Interviewer: The target is a SPOR domain-containing protein from Methyloceanibacter, possibly just one domain of it: MAEPATETEETQEPAEIAALDPVTLPPAANDGSTRYGIEIGSVAKRDELRPLWREYLTKHAALVAGLQPRRVRAPDNRWRLIAGPFANAQDAEGACSLFKRAERPCAATVYAGDAL

The starting antibody Fv, numbered sequentially along each chain, is: VH: EVQLQQSGPELVKPGASVKMSCKASGYTFTNFFMNWVKQSHGKSLEWIGRIVDDFDIDFYNQKFKGKATLTVDKSSRTAHMELRSLTSADSALYFCVRPVFFSSSFRDYWGQGTTVTVSS VL: DILLTQSPAILSVSPGERVSFSCRASQSVGLLLHWYQQRTNGSPRLVIKYATTSVSGIPSRFSGSGSGTDFTLSINSVESEDIADYYCQQVYSSRSTFGGGTKLEIK

This is the structural model for those sequences.
């Protein structure tokens, strides 16, 4: 990382937010090109995401088997754990039904963000 | 198509160890995610543990801690289970299992089983 | 551990009859329950996943119902190829468990 003093004010990379797909949580769209995901956690620090995913793999394996985790920085500076991909909105919503019955948080969303 | 081919039967003496293998073919997942299950004499199935290679997960049923060790050789897509300090209670059929995913296009896959017979 | 109690231990029916297999969990498992068929000398295979969801390649005569603690597998017209042991498995808790099984016999 270069020194902060060398940053230019133009395009300074509000990029950490702009370079991550923003967590815009539209209703799951069915436009063929959209990959869907589920938000299954929100943590204050980025390095808490990998432990959270490992907890899913150990304690809730049936909920996450076959899914790949991604990280997204939210506008409130929290980090969100997104799992996916799902081919359509109904599959993402169906997965969330399973999560909620297991008392785990879940919201259908776009499968966005960077590999965990 | 995914197939799980397990190693052949083992006849071993009490106190010995055995290491069995489970080779996946047609396995296209980015993670190697494998469960192991014991079946004693056609009785209830017992889950032994799971291994997931990308996140350093090897998680065991407490009953099998110290008894079973799960490993994966990623380059050959082969999972292994070692059972140690064998007794007659360990005589059973052992399956490797790729578990079902929620997606409607996926199903489970089971190996054919490895029989372990512990006899004096 | 979550105990799964399957009943009855043996179901004996004539071909073409409807049968139902029961699985009760000692605490709620939501929909995180699977049903398996195991024929003599075969490996288990999934017939219903997540309590109610059909599995590709399994005949449509198989169906599942229930959630929470009470679950039912049904075969609406039994065929001779359905002779097998049937097991439920909960995948809700970190330590998965199986029921004791129900044997299906044809009279």
């Amino acid at each position: 990382m270069a020194e902060p003093a060398t940053e230019t004010e133009e395009t300074q990379e509000p990029a950490e937010i702009a370079a991550l797909d923003p967590v815009t949580l539209p209703p799951a769209a069915n436009d063929g090109s959209t990959r869907y995901g589920i938000e299954i956690g929100s943590v204050a620090k980025r390095d808490e995401l990998r432990p959270l995913w490992r907890e899913y793999l150990t304690k809730h394996a049936a909920l996450v088997a076959g899914l790949q985790p991604r990280r997204v920085r939210a506008p409130d500076n929290r980090w969100r754990l997104i799992a996916g991909p799902f081919a359509n909105a109904q599959d993402a919503e169906g997965a969330c039904s399973l999560f909620k019955r297991a008392e785990r948080p879940c919201a259908a969303t776009v499968y966005a963000g960077d590999a965990l | 198509e995914v197939q799980l081919q397990q190693s052949g039967p083992e006849l071993v003496k009490p106190g010995a160890s055995v290491k069995m293998s489970c080779k996946a073919s047609g396995y296209t997942f980015t993670n190697f995610f494998m469960n192991w299950v014991k079946q004693s004499h056609g009785k209830s199935l017992e889950w032994i543990g799971r291994i997931v290679d990308d996140f350093d997960i090897d998680f065991y049923n407490q009953k099998f801690k110290g008894k079973a060790t799960l490993t994966v050789d990623k380059s050959s897509r082969t999972a292994h289970m070692e059972l140690r300090s064998l007794t007659s209670a360990d005589s059973a059929l052992y399956f490797c299992v790729r578990p079902v995913f929620f997606s409607s296009s996926f199903r489970d896959y089971w190996g054919q089983g490895t029989t372990v017979t512990v006899s004096s | 551990d979550i105990l799964l109690t399957q009943s009855p231990a043996i179901l004996s029916v004539s071909p073409g009859e409807r049968v139902s297999f029961s699985c009760r969990a000692s605490q709620s498992v939501g929909l995180l329950l699977h049903w398996y068929q195991q024929r003599t000398n075969g490996s288990p295979r999934l017939v219903i996943k997540y309590a109610t969801t059909s599995v590709s390649g399994i005949p449509s005569r198989f169906s599942g119902s229930g959630s929470g603690t009470d679950f039912t597998l049904s075969i609406n017209s039994v065929e001779s190829e359905d002779i097998a042991d049937y097991y439920c498995q909960q995948v809700y808790s970190s330590r998965s468990t199986f029921g004791g099984g129900t044997k299906l016999e044809i009279k």

Where does it sit?

Designer: Heavy-chain CDR-H2 lies along the target's helical Arg50, Trp53, Arg54 and Leu57. CDR-H3 reaches the target's loop at Ala65 and Gly66 and, with the light chain, a helix carrying Ala95 and Leu98. Every structure and outcome here is a computed prediction, not a laboratory measurement.

Interviewer: Take heavy-chain phenylalanine 55 to tyrosine, isoleucine 57 to glycine and aspartate 58 to glutamate, with light-chain tyrosine 92 to leucine. Does this step hurt or help predicted binding?

Designer: It hurts badly. In CDR-H2, Phe55 lies against target Arg50, Trp53, Leu57 and Pro69, with a backbone hydrogen bond to Arg54; tyrosine keeps only Arg50. Glycine gives up most of isoleucine's contact with target Arg54 and Leu57. Lost nonpolar contact is a plausible cause, though no replacement is isolated.

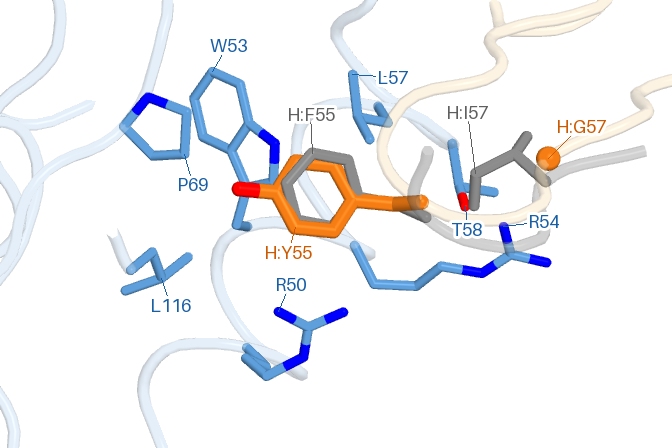
Heavy-chain phenylalanine 55 to tyrosine and isoleucine 57 to glycine near target Trp53, Arg54 and Leu57, with old side chains gray, new ones orange and target residues blue. In every panel, a dashed line is a polar contact in that particular model; a bond that most other predictions lack is treated as absent in the text.

Interviewer: With heavy-chain phenylalanine 101 to proline, should we expect improvement?

Designer: No, expect a decline. The CDR-H3 ring covers target Ala65 and Gly66, which proline only grazes. Nothing in this design seems to make up the loss.

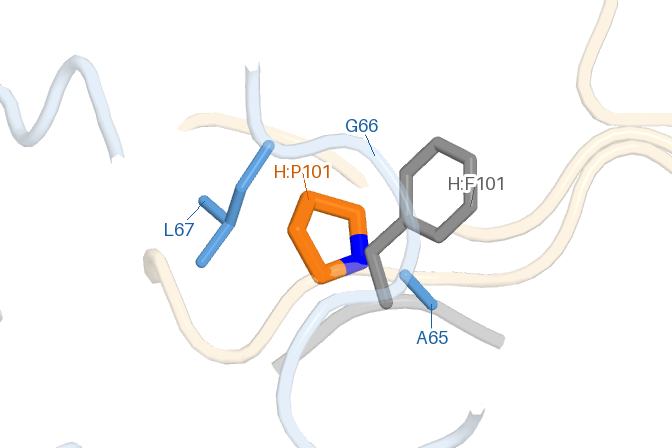
Heavy-chain phenylalanine 101 to proline beside target Ala65, Gly66 and Leu67.

Interviewer: Do heavy-chain aspartate 56 to tryptophan and phenylalanine 101 to threonine raise predicted binding?

Designer: They don't; they lower it sharply. Heavy-chain positions 55 and 56 lose their backbone hydrogen bonds to target Arg54, threonine scarcely reaches target Ala65 and Gly66, and the antibody sits differently.

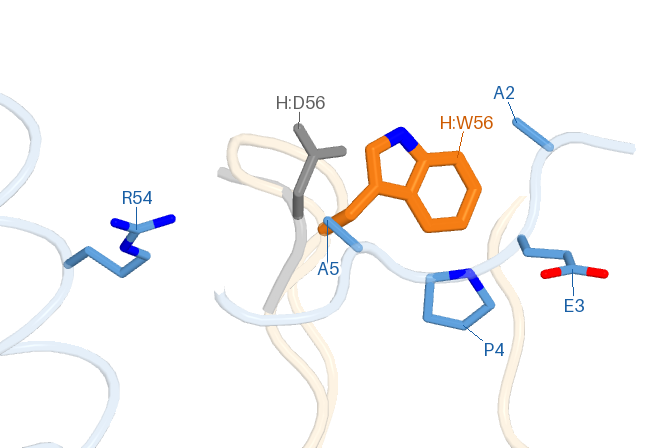
Heavy-chain aspartate 56 to tryptophan with target Arg54 and Ala2 through Ala5.

Interviewer: Is heavy-chain isoleucine 57 to valine predicted to hurt or help?

Designer: It helps, giving us the current lead. Valine meets target Arg54 and Leu57 just as isoleucine does. The shorter branched side chain may fit more comfortably, but the contacts don't explain the gain.

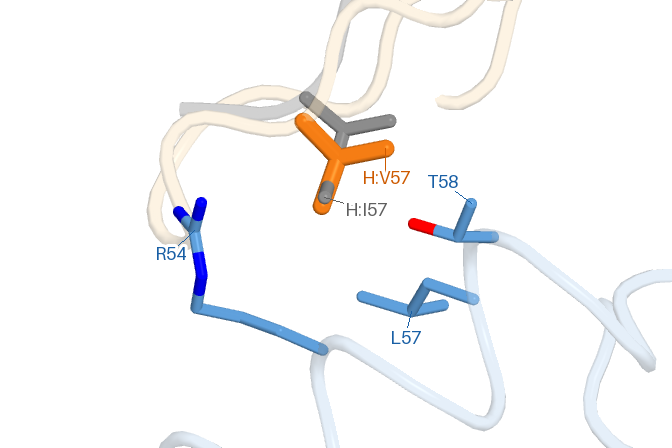
Heavy-chain isoleucine 57 to valine near target Arg54, Leu57 and Thr58.

Interviewer: Should we expect improvement from heavy-chain valine 57 to glycine, with light-chain glycine 30 to aspartate, valine 55 to isoleucine and tyrosine 92 to leucine?

Designer: No, expect a steep decline. The antibody can't be placed reliably, so the new contacts are unknown. Glycine removes the side chain facing target Arg54 and Leu57, but the other replacements could contribute.

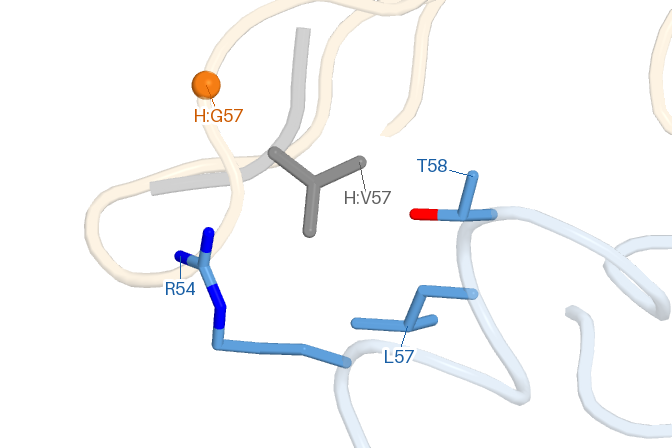
Heavy-chain valine 57 to glycine, overlaid on the earlier pose, near target Arg54, Leu57 and Thr58.

Interviewer: Do heavy-chain phenylalanine 102 to leucine and light-chain glycine 30 to serine raise predicted binding?

Designer: They do, and both join the current lead. In CDR-H3, phenylalanine touches target Gly94, Ala95 and Leu98; leucine keeps Ala95 and reaches Leu63, perhaps suiting that nonpolar surface better. The CDR-L1 serine brushes target Arg101 and Ala102. Either replacement could be responsible.

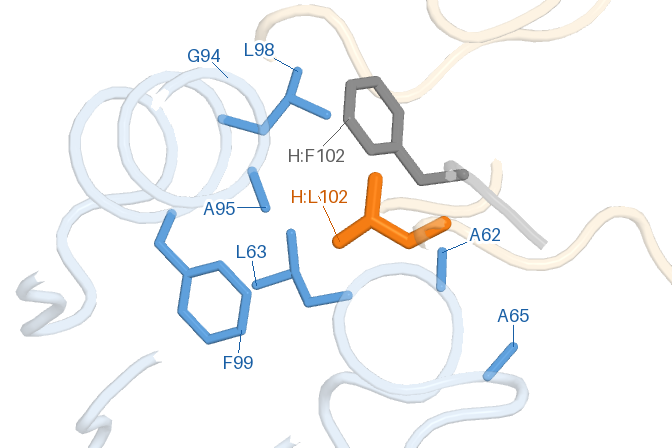
Heavy-chain phenylalanine 102 to leucine among target Leu63, Gly94, Ala95 and Leu98.

Interviewer: Now heavy-chain phenylalanine 33 to valine, aspartate 56 to glycine and serine 105 to asparagine, with light-chain serine 94 to threonine. Better or worse in prediction?

Designer: Worse. Valine loses the CDR-H1 ring's contact with target Ala65, a possible cause. Glycine keeps the backbone bond to target Arg54, position 105 stays clear of the target, and threonine touches target Thr58 as well as Lys59.

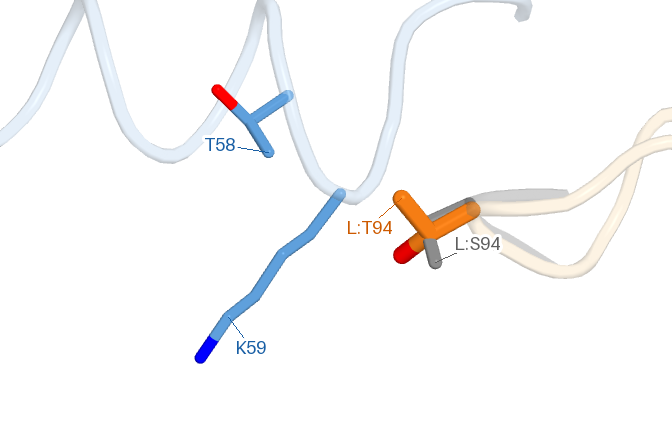
Light-chain serine 94 to threonine beside target Thr58 and Lys59.

Interviewer: If we introduce heavy-chain phenylalanine 33 to aspartate and aspartate 56 to asparagine, should we expect improvement?

Designer: No, expect a decline. Neither new residue holds a contact. Heavy-chain Phe55 also loses its bond to target Arg54, and Phe101 leaves target Ala65. A charged group probably substitutes poorly for a ring facing alanine, though its effect isn't isolated.

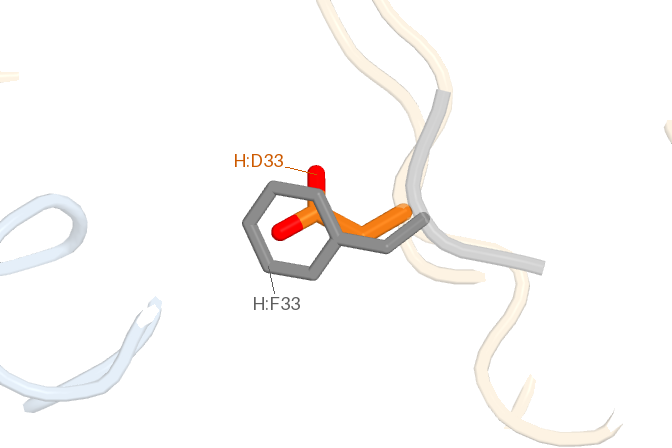
Heavy-chain phenylalanine 33 to aspartate, with the old binder overlaid on the new pose and no target residue near enough to draw.

Interviewer: Do heavy-chain phenylalanine 33 to leucine and light-chain serine 93 to leucine raise predicted binding?

Designer: They don't; they lower it. The heavy-chain leucine preserves contact with target Ala65, and light-chain position 93 still only skims target Lys59. The antibody repositions, but the contacts offer no clear explanation.

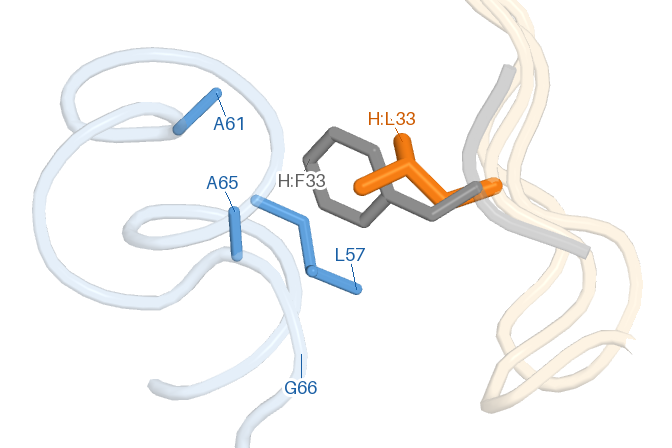
Heavy-chain phenylalanine 33 to leucine near target Leu57, Ala61 and Ala65.

Interviewer: Take heavy-chain asparagine 31 to glutamine, with light-chain leucine 31 to arginine, leucine 32 to aspartate and valine 91 to serine. Is that predicted to hurt or help?

Designer: It hurts greatly. Glutamine adds hydrogen bonds to target Trp53 and the Leu67 backbone as the antibody moves. However, arginine abandons target Leu98 and brings positive charge near Arg101, aspartate loses target Leu63, and serine hardly reaches target Ala62. Charge repulsion and lost nonpolar contact probably outweigh the new bonds.

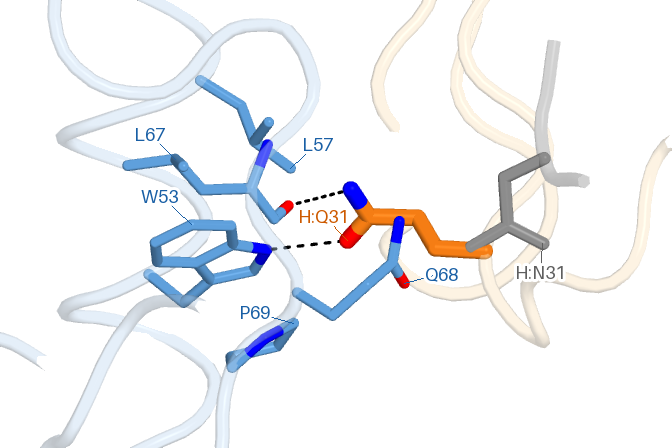
Heavy-chain asparagine 31 to glutamine near target Trp53, Leu67 and Gln68.

Interviewer: Should we expect improvement from light-chain serine 96 to tyrosine?

Designer: No, expect no meaningful change. Tyrosine reaches from CDR-L3 to hydrogen-bond with the backbone of target Ala62, where serine makes no lasting contact. A new bond may only repay the cost of displacing water. Serine stays.

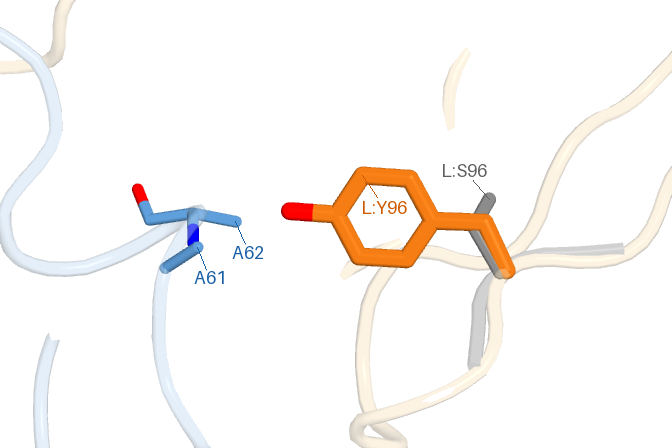
Light-chain serine 96 to tyrosine near target Ala61 and Ala62, with the old binder overlaid on the new pose.

Interviewer: Does light-chain serine 94 to asparagine raise predicted binding?

Designer: It doesn't; it lowers it. Serine rests against target Lys59, whereas asparagine only brushes Thr58 and Lys59. The amide seems to fit this spot less closely.

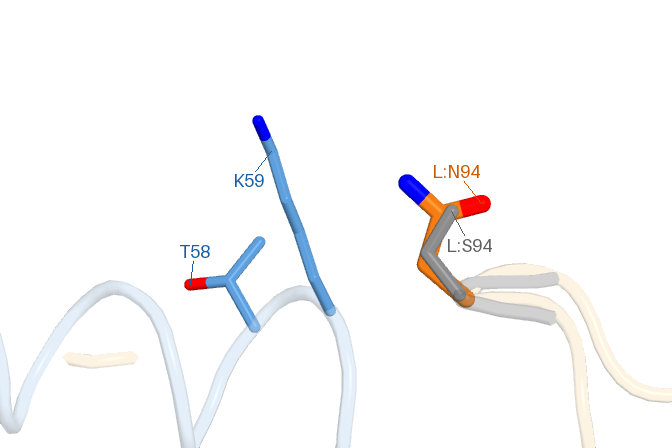
Light-chain serine 94 to asparagine beside target Thr58 and Lys59.

Interviewer: Do heavy-chain valine 57 to glycine and light-chain valine 91 to isoleucine hurt or help predicted binding?

Designer: They hurt severely, leaving no trustworthy placement. The heavy-chain valine normally meets target Arg54 and Leu57, and the light-chain one target Ala62. Every step with glycine at 57 fares much worse, suggesting a side chain matters there, although glycine never appears alone.

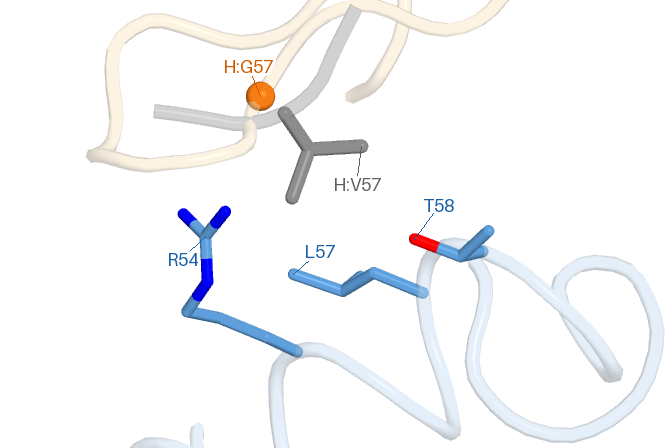
Heavy-chain valine 57 to glycine, superimposed on the earlier pose, beside target Arg54, Leu57 and Thr58.

Interviewer: Should we expect improvement from heavy-chain phenylalanine 55 to tryptophan, valine 100 to proline, phenylalanine 101 to proline and serine 105 to glycine?

Designer: Yes, improvement is expected, and all enter the current lead. Tryptophan keeps phenylalanine's partners, target Arg50, Trp53, Leu57, Pro69 and Leu116, and the backbone bond to Arg54; its broader ring may cover them better. The prolines touch the target lightly and glycine makes no lasting contact, but they may reshape CDR-H3. The antibody resettles, with heavy-chain Leu102 trading target Leu63 for Phe86. Pro101 alone is unfavorable in the earlier design, so either context changes its effect or the other replacements compensate.

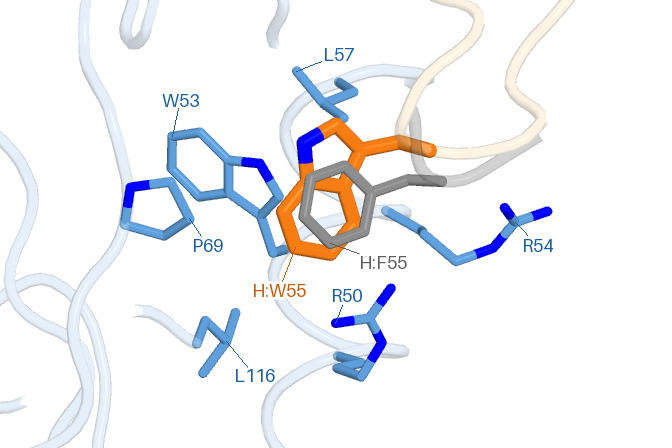
Heavy-chain phenylalanine 55 to tryptophan near target Trp53, Leu57, Pro69 and Leu116, with the old binder overlaid on the new pose.

Interviewer: Does heavy-chain phenylalanine 33 to methionine raise predicted binding?

Designer: It doesn't; binding is flat, and phenylalanine stays. Methionine keeps target Ala61 but loses Leu57. As the antibody adjusts, heavy-chain Thr30 meets target Gln68 and Asn31 bonds to the backbone of target Leu67, perhaps compensating.

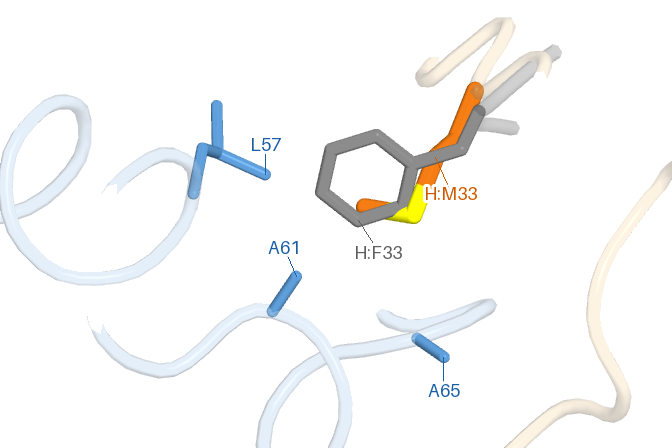
Heavy-chain phenylalanine 33 to methionine near target Leu57, Ala61 and Ala65.

Interviewer: Take heavy-chain asparagine 31 to tyrosine, aspartate 54 to asparagine, aspartate 56 to asparagine and glycine 105 to threonine. Are they predicted to hurt or help?

Designer: Neither, so none is kept. Tyrosine retains target Gln68, positions 54 and 105 remain out of contact, and position 56 loses its bond to target Arg54. Heavy-chain Arg50 loses its bond to target Leu57 while light-chain Ser94 gains one to target Thr58. These changes may roughly cancel.

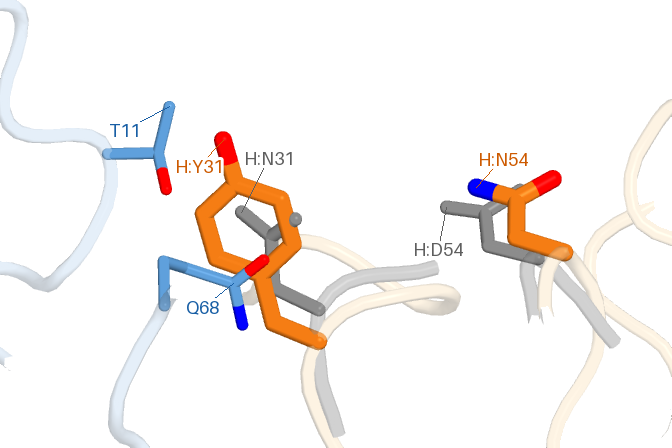
Heavy-chain asparagine 31 to tyrosine and aspartate 54 to asparagine, with target Thr11 and Gln68.

Interviewer: Which design comes out best overall?

Designer: The one carrying heavy-chain Trp55, Val57, Pro100, Pro101, Leu102 and Gly105, with light-chain Ser30. It is predicted to bind far better than the start, with a confidently modelled interface: VH: EVQLQQSGPELVKPGASVKMSCKASGYTFTNFFMNWVKQSHGKSLEWIGRIVDDWDVDFYNQKFKGKATLTVDKSSRTAHMELRSLTSADSALYFCVRPPPLSSGFRDYWGQGTTVTVSS VL: DILLTQSPAILSVSPGERVSFSCRASQSVSLLLHWYQQRTNGSPRLVIKYATTSVSGIPSRFSGSGSGTDFTLSINSVESEDIADYYCQQVYSSRSTFGGGTKLEIK

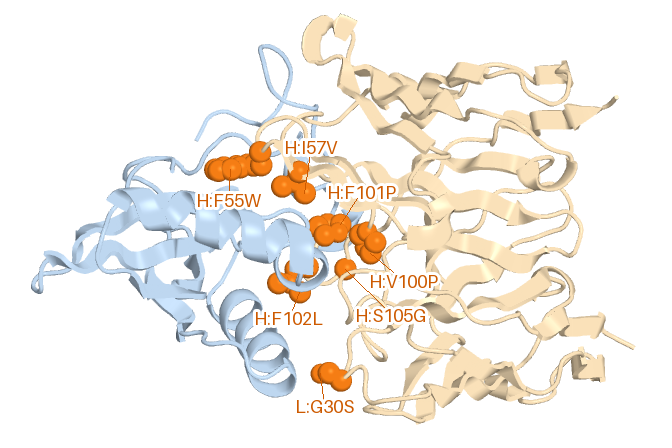
The final complex, target pale blue and binder pale orange, with side chains differing from the start as orange spheres.

Interviewer: What does this target want from a binder?

Designer: The predictions favor nonpolar contact supported by backbone hydrogen bonds. On the heavy chain, that means tryptophan or phenylalanine at 55 against target Trp53, Leu57 and Pro69, valine at 57 beside target Arg54 and Leu57, phenylalanine or methionine at 33 over target Ala61, and leucine at 102 near target Phe86 and Ala95. Heavy-chain Arg50 bonds to the backbone of target Leu57 and Thr58, though it is never varied.

On the light chain, they favor keeping nonpolar Leu31, Leu32 and Val91 against target Leu98, Leu63 and Ala62 respectively, and small Ser94 beside target Lys59.

They disfavor asparagine at light-chain 94 and, judging from combined replacements, glycine at heavy-chain 57, charged groups on the nonpolar patches and positive charge near target Arg101. An extra hydrogen bond alone need not improve predicted binding.